Engineer: Our target is the very short patch repair endonuclease of Bifidobacterium, and the binder is a 64-residue minibinder.

Target sequence: MPSKVAPSKYKPGTRSYTMSRIRGKETSIERLVRSYLFARGLRFRKNDKRYPGHPDVVLPKWRAMVFVNGCFWHMHEGCAKFSIPKSNVEFWTTKLTRNRQRDQEQGSKLRAMGWRVFTVWECQLDATHRDKTLDELYQAIIDPDCQDESIKAPIQTKE

Starting binder: NLKKKLKKLKKLFKDFFKTLKEFKKKFDEARKAGNKKALERLKEFFKDYLEYFEEQYEKIINSQ

Computed backbone of the complex, before any changes:
């Protein structure tokens, strides 16, 4: 069922967040993001492998793409969910650094094709932070003048 | 010399078994969470790691 994107009728995020939790266990952060955006009335393609990087969400109406990144696999430095494994540090560092470089190259290709490229991190989608993260993502998508592709919800850091 | 090679091999295998434990831990975590993306990444990384390990072993065996 389509929903309106009218700014004054709904309190965005809260109902879709509750809906996601009621629907059962959350087995992937990609499904969490997609369910939220769908519940907010957005329509998108998923798993579109024709684009560089195979974006998790493609929203042609908004010229926006969303990558939902695991913090370990995409080398999210400074985050509590990321650390280099202690054995074979050189192997892990080389492999993860190349993976991050590939992410950057693919993002640049998408931007050169005219897409806005949003990244949402695993640590931003924990139970404490996900409502703010998802609302910020939604608001950035539906604002066609938004050039700031960063999602600024806080991350967990190591102490 | 032979002593030097044996010391390097001992360290290589020690690191190998530690790394296998880390992969197993990550595989178990990804399976428990049903995280298919992580499982695919782990398979790719593990394949690359085995190639890396083989290269390191050959370097030690073939060193002068």
């Amino acid at each position: 069922m389509p929903s309106k994107v009218a700014p004054s009728k709904y309190k965005p995020g809260t109902r879709s967040y509750t809906m996601s939790r009621i629907r059962g266990k959350e087995t992937s952060i990609e499904r969490l993001v997609r369910s939220y955006l769908f519940a907010r009335g957005l329509r998108f393609r998923k798993n579109d492998k024709r684009y560089p990087g195979h974006p998790d969400v493609v929203l042609p109406k908004w010229r926006a793409m969303v990558f939902v990144n695991g913090c370990f696999w995409h080398m999210h430095e400074g985050c509590a969910k990321f650390s280099i494994p202690k054995s074979n540090v050189e192997f892990w560092t080389t492999k993860l650094t190349r993976n991050r470089q590939r992410d950057q190259e693919q993002g640049s290709k998408l931007r050169a094709m005219g897409w806005r490229v949003f990244t949402v991190w695993e640590c931003q989608l924990d139970a404490t932070h996900r409502d703010k993260t998802l609302d910020e993502l939604y608001q950035a998508i539906i604002d066609p003048d938004c050039q700031d592709e960063s999602i600024k919800a806080p991350i967990q850091t190591k102490e | 010399n032979l002593k030097k090679k044996l010391k390097k091999l001992k360290k290589l295998f020690k690191d190998f078994f530690k790394t296998l434990k880390e992969f197993k831990k990550k595989f178990d975590e990804a399976r428990k969470a049903g995280n298919k993306k992580a499982l695919e990444r782990l398979k790719e990384f593990f394949k690359d790691y085995l190639e890396y390990f083989e290269e390191q072993y050959e370097k030690i065996i073939n060193s002068q």

What is the site like?

Analyst: It combines helices and loops. The target offers aromatic W73, F91 and W92, polar N88 and N99, and charged residues including D56 and K95. The binder meets it mainly through helix 2, with T19, F23 and K26 contributing from helix 1. All structures and binding changes here come from a model's predictions for each variant, and none is measured.

Engineer: Each step is compared with the reference, the best design so far. What does R41A+Y49R do to the starting design?

Analyst: It is predicted to impair binding, so the reference stays. On helix 2, A41 still touches target W73 but lacks arginine's hydrogen bond to target N99. R49 keeps a hydrogen bond to target N88 and contact with F91, but stops packing against N88. The binder also shifts, and neither substitution can be blamed alone.

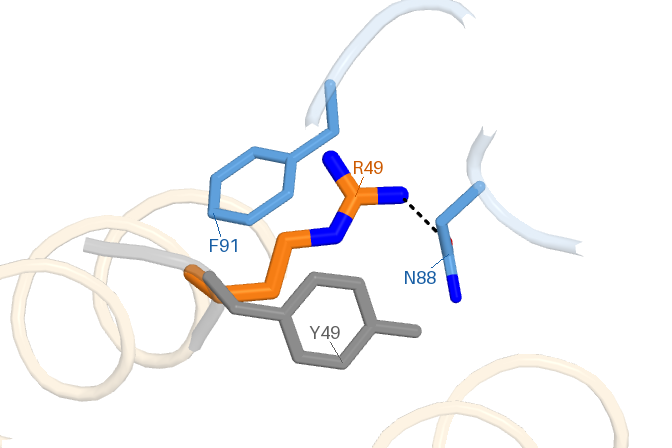
Y49R beside target N88 and F91, with the old side chain gray, the new one orange and target residues blue. Throughout, dashed lines are the polar contacts of just the one model drawn; the text goes by what most predictions agree on, which may be fewer bonds.

Engineer: What about F45H, also on helix 2?

Analyst: This is expected to be a weaker binder and is dropped. Binder F45 lies against target W73, W92, K95 and L96. Histidine gains a hydrogen bond to target N99 but loses W92 and L96, and binder E44 loses its salt bridge to target K95. The largely nonpolar patch probably suits a phenyl ring better than a smaller, polar one.

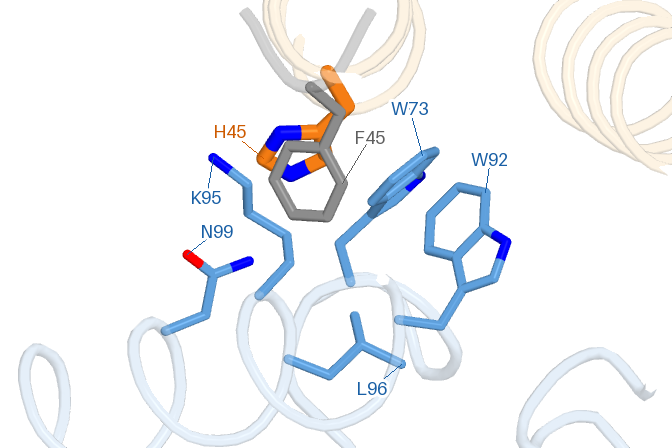
F45H among target W73, W92, K95, L96 and N99.

Engineer: And F23Y+Y52L, one on each helix?

Analyst: The pair is predicted to impair binding severely and is discarded. In the reference, binder F23 rests on target W92, and binder Y52 on target N88 and F91. The variant cannot be placed reliably, so its contacts are unknown. Either the added hydroxyl at 23 or the lost ring at 52 could be responsible.

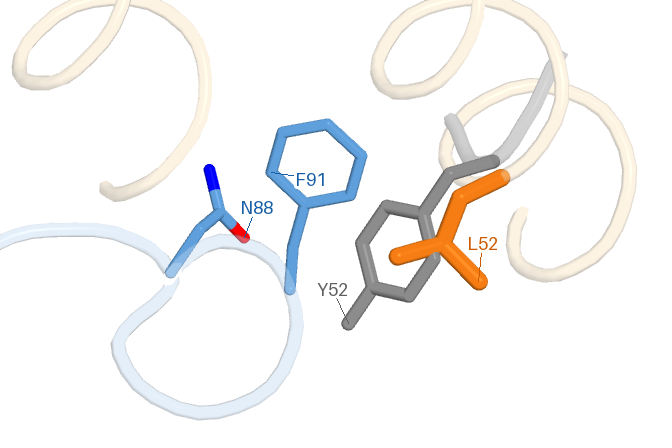
Y52L near target N88 and F91, with the variant laid onto the earlier design's pose.

Engineer: How does D15Q+F45E fare?

Analyst: It is expected to be a far weaker binder, leaving the reference unchanged. No dependable binding arrangement emerges. Binder D15, on helix 1, only grazes target S87 and N88 in the reference, whereas F45 is central. Putting a carboxylate against the target's tryptophans is the likelier problem, though this step does not separate the two.

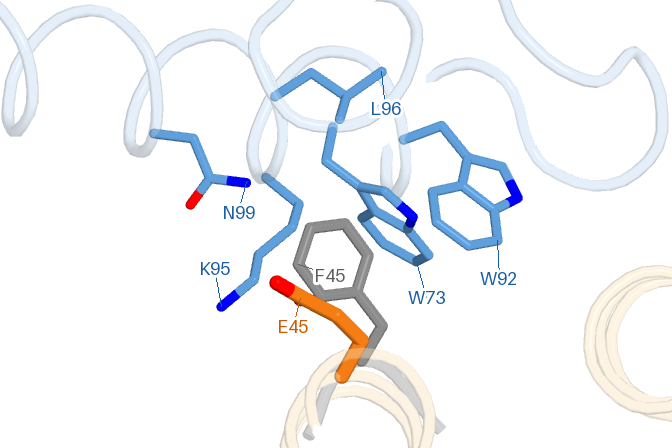
F45E with target W73, W92, K95, L96 and N99.

Engineer: What happens with A38Q+R41H?

Analyst: Together they are predicted to improve binding, and both enter the reference. Binder A38 on helix 2 has no steady contact, while the longer glutamine reaches target W73. H41 stays against that tryptophan and trades a hydrogen bond to target N99 for one to H74. Binder F45 also gains contact with target N99. Fuller coverage of the target's W73 loop may explain the gain.

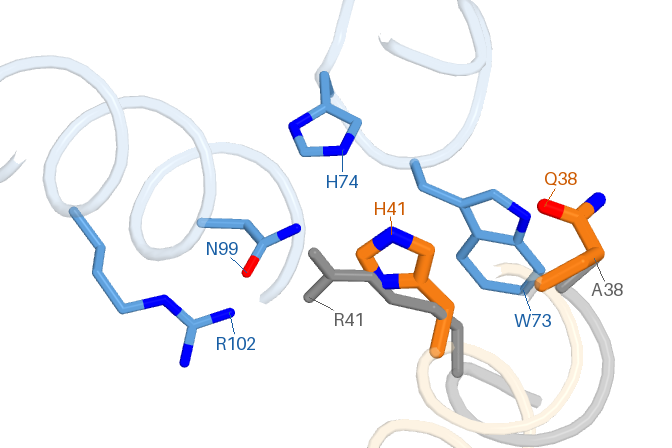
R41H and A38Q with target W73, H74, N99 and R102.

Engineer: K37E+E44K reverses two charges on helix 2. What follows?

Analyst: Predicted binding is about the same, so neither is kept. Binder K37 forms a salt bridge with target D56 and a hydrogen bond to the target's V68 backbone, while binder E44 pairs with target K95 and R102. Afterwards, E37 sits near target E30 and D56, and K44 also faces like charges. Binder D15 gains a backbone hydrogen bond with target N88, but the contacts do not really explain this tolerance.

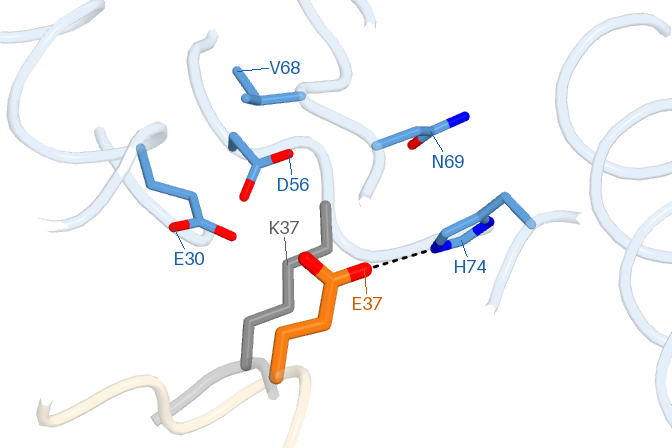
K37E beside target E30, D56, V68, N69 and H74.

Engineer: What does T19Q do on helix 1?

Analyst: The variant is expected to be a stronger binder and becomes the reference. Threonine hydrogen-bonds to target N88. Glutamine retains that bond and also reaches target W92, both packing against it and hydrogen-bonding to it. Its extra length probably lets it engage both residues.

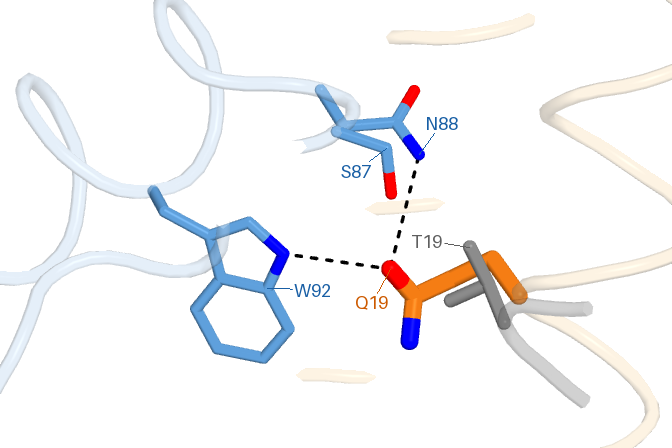
T19Q with target S87, N88 and W92.

Engineer: And H41L+F45M?

Analyst: That combination is predicted to impair binding and is set aside. Binder H41 lies against target W73 and H74, which leucine only brushes. M45 keeps target W73 and W92 but gives up K95, L96 and N99. Contacts elsewhere are both gained and lost. Both replacements are hydrophobic, which suggests that shape matters too.

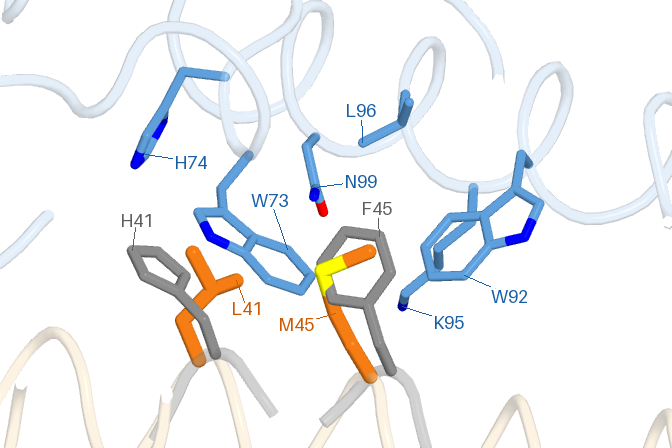
F45M and H41L among target W73, H74, W92, K95, L96 and N99.

Engineer: How about Q19I+H41M?

Analyst: Little change in binding is predicted, so Q19 and H41 remain. I19 exchanges glutamine's hydrogen bonds for packing against target N88, F91 and W92. M41 holds target W73 but loses H74. Nonpolar contact may stand in for the hydrogen bonds, or the two substitutions may offset each other.

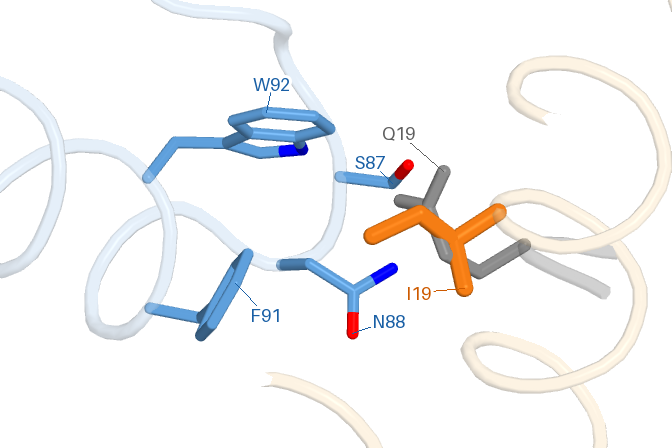
Q19I beside target S87, N88, F91 and W92.

Engineer: What comes of Y49F+Y52V?

Analyst: A much weaker binder is expected, and both tyrosines stay. Without its hydroxyl, binder F49 keeps target F91 but loses the hydrogen bond and packing with N88. Binder Y52 covers target E90 and F91, whereas the short valine makes no lasting contact. The binder also shifts, so these tyrosines plausibly help seat helix 2, though their separate shares are unknown.

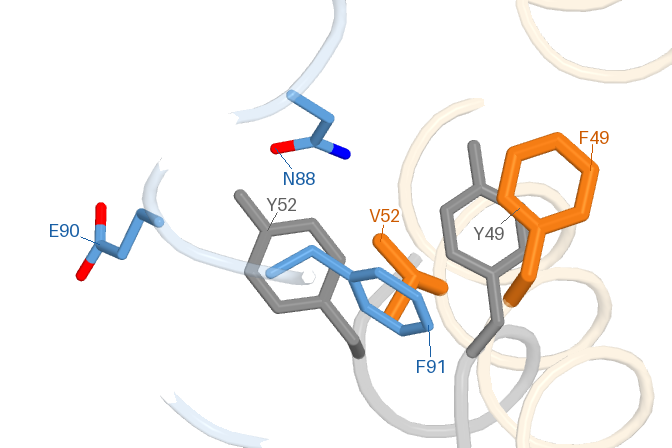
Y49F and Y52V with target N88, E90 and F91.

Engineer: What about K37Y+F45L?

Analyst: It is predicted to impair binding greatly and is not carried forward. Binder K37 has salt bridges to target E30 and D56 that tyrosine cannot form, and leucine lacks the broad ring that F45 sets against the target's tryptophans. The variant's placement is too uncertain to describe new contacts. Since position 37 tolerates a charge reversal in an earlier pair, F45L is the likelier cause.

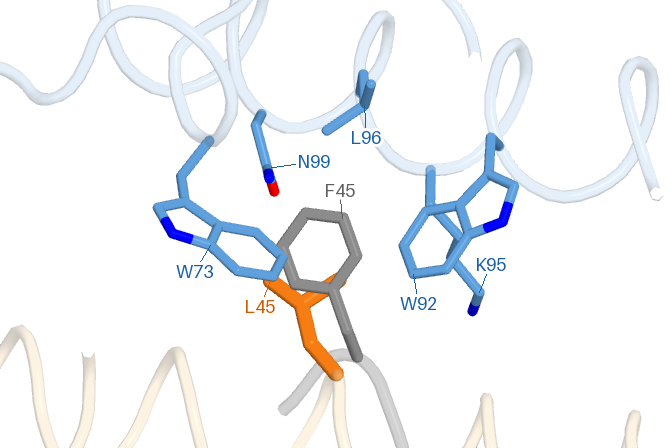
F45L among target W73, W92, K95, L96 and N99.

Engineer: And K18N+F46S?

Analyst: This step is predicted to improve binding, so the reference takes both substitutions. Neither binder position, 18 on helix 1 or 46 on helix 2, touches the target consistently before or after. The contacts do not explain the gain.

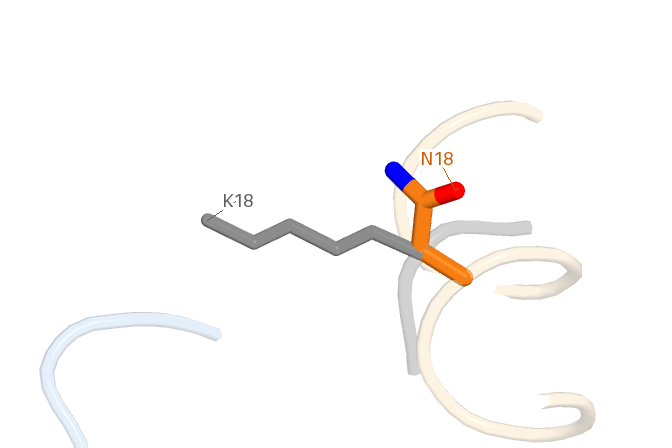
K18N, with no target residue close enough to be drawn.

Engineer: How does Q19N+F45R compare?

Analyst: It is expected to be a far weaker binder, and the reference holds. Binder N19 keeps hydrogen bonds to target N88 and W92 and adds one to the S87 backbone, but no longer packs against W92. R45 retains only target W73 and K95, and binder E44 loses its bridge to that lysine. A positive charge probably suits this nonpolar patch poorly, although the shorter side chain at 19 may contribute.

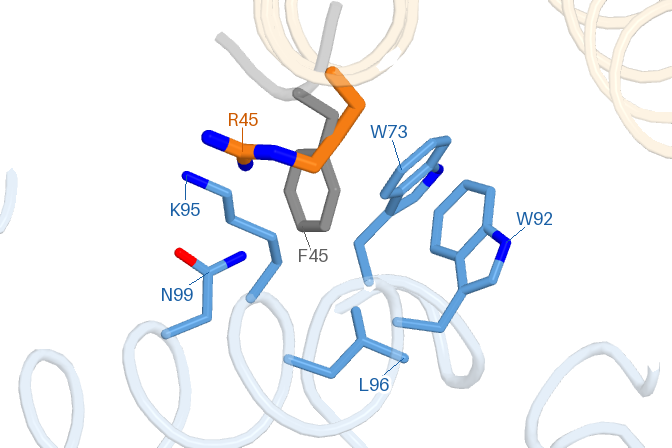
F45R with target W73, W92, K95, L96 and N99.

Engineer: What is the effect of Q38M+E44I?

Analyst: Binding is predicted to stay about level, and neither is adopted. Binder M38 still lies against target W73, without glutamine's hydrogen bond. I44 loses contact with the target, including glutamate's salt bridges to K95 and R102. As with the charge reversal, those bridges appear dispensable.

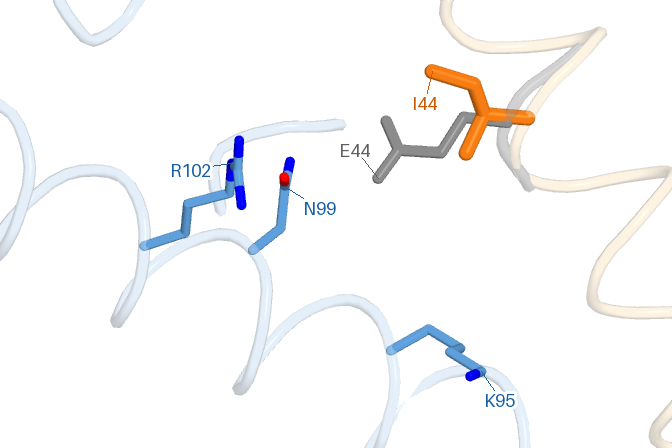
E44I near target K95, N99 and R102.

Engineer: And Q56K, further along the binder's helix 2?

Analyst: No appreciable change in binding is expected, so glutamine stays. It has no steady target contact, while lysine forms a salt bridge with target E90, and binder F45 gains contact with target F91. Charge pairs often yield little when water competes for them, which may apply here.

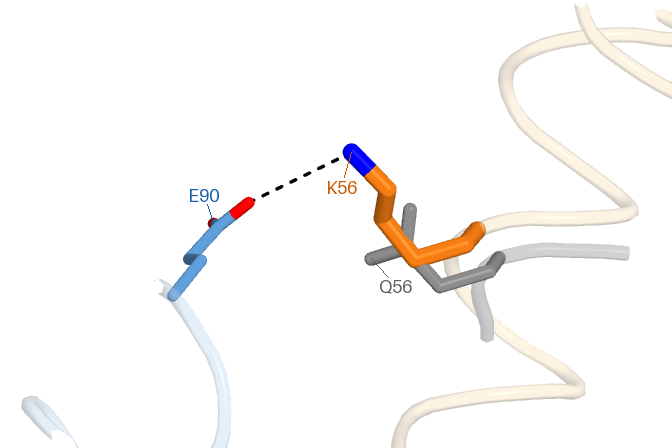
Q56K beside target E90.

Engineer: What does F17Y+N35D+Q38E do?

Analyst: The result is expected to be a stronger binder, and all three are kept. Binder position 17 on helix 1 has no stable target contact either way. In the binder's loop, N35 skims target S28, while D35 sits near the like charge of target E30. E38 packs and hydrogen-bonds with target W73 just as glutamine does. These contacts neither account for the gain nor single out a substitution.

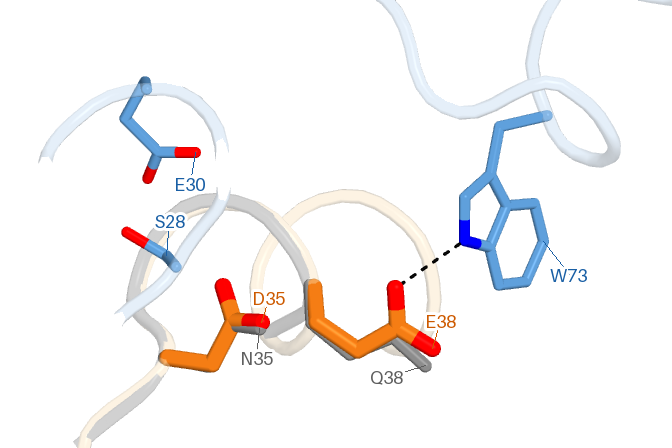
Q38E and N35D with target S28, E30 and W73.

Engineer: What about L42F on helix 2?

Analyst: It is predicted to impair binding, so leucine remains. Both side chains rest against target W73, so the contacts give no clear reason. The larger, stiffer ring may fit less well beside the other binder residues around that tryptophan.

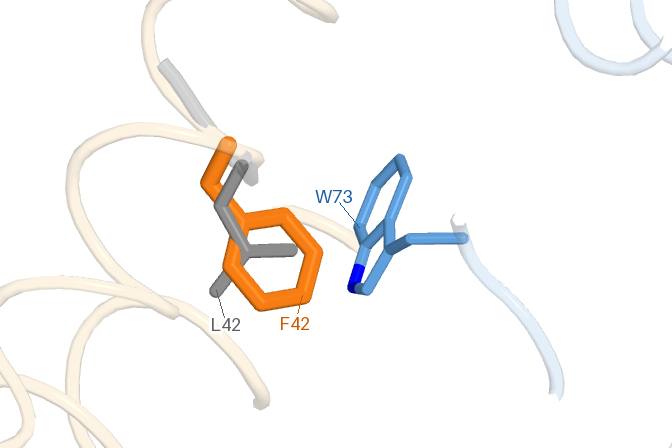
L42F beside target W73.

Engineer: Which design is best overall?

Analyst: The one carrying F17Y+K18N+T19Q+N35D+A38E+R41H+F46S relative to the start. It is expected to be a far stronger binder than the starting design, and its interface is predicted with confidence.

Final binder: NLKKKLKKLKKLFKDFYNQLKEFKKKFDEARKAGDKKELEHLKEFSKDYLEYFEEQYEKIINSQ

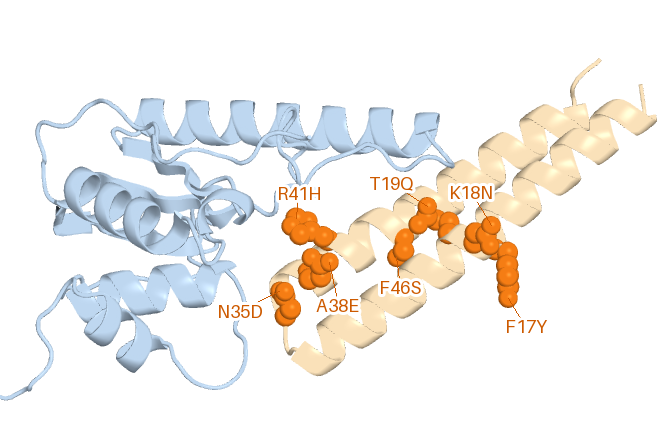
The final complex, with the target pale blue, the binder pale orange and side chains that differ from the start as orange spheres.

Engineer: So what does this target want from a binder?

Analyst: The predictions favor close coverage of its aromatic residues. At the center, binder F45 spans target W73, F91, W92, K95, L96 and N99. Every variant replacing it is predicted to bind more weakly, though only histidine appears alone. Around target W73, the favored binder residues are leucine at 42, histidine at 41, and a side chain at 38 long enough to reach, such as glutamate or glutamine. Binder Q19 and F23 engage target W92, while binder Y49 and Y52 together cover target N88, E90 and F91.

The predictions argue against polar or charged residues at binder position 45, phenylalanine at 42, and replacing both tyrosines. Both variants lacking the ring at 52 fare very poorly, though each has a second substitution. Salt bridges at binder positions 37, 44 and 56 appear to count for less than well-fitted packing against the target's rings.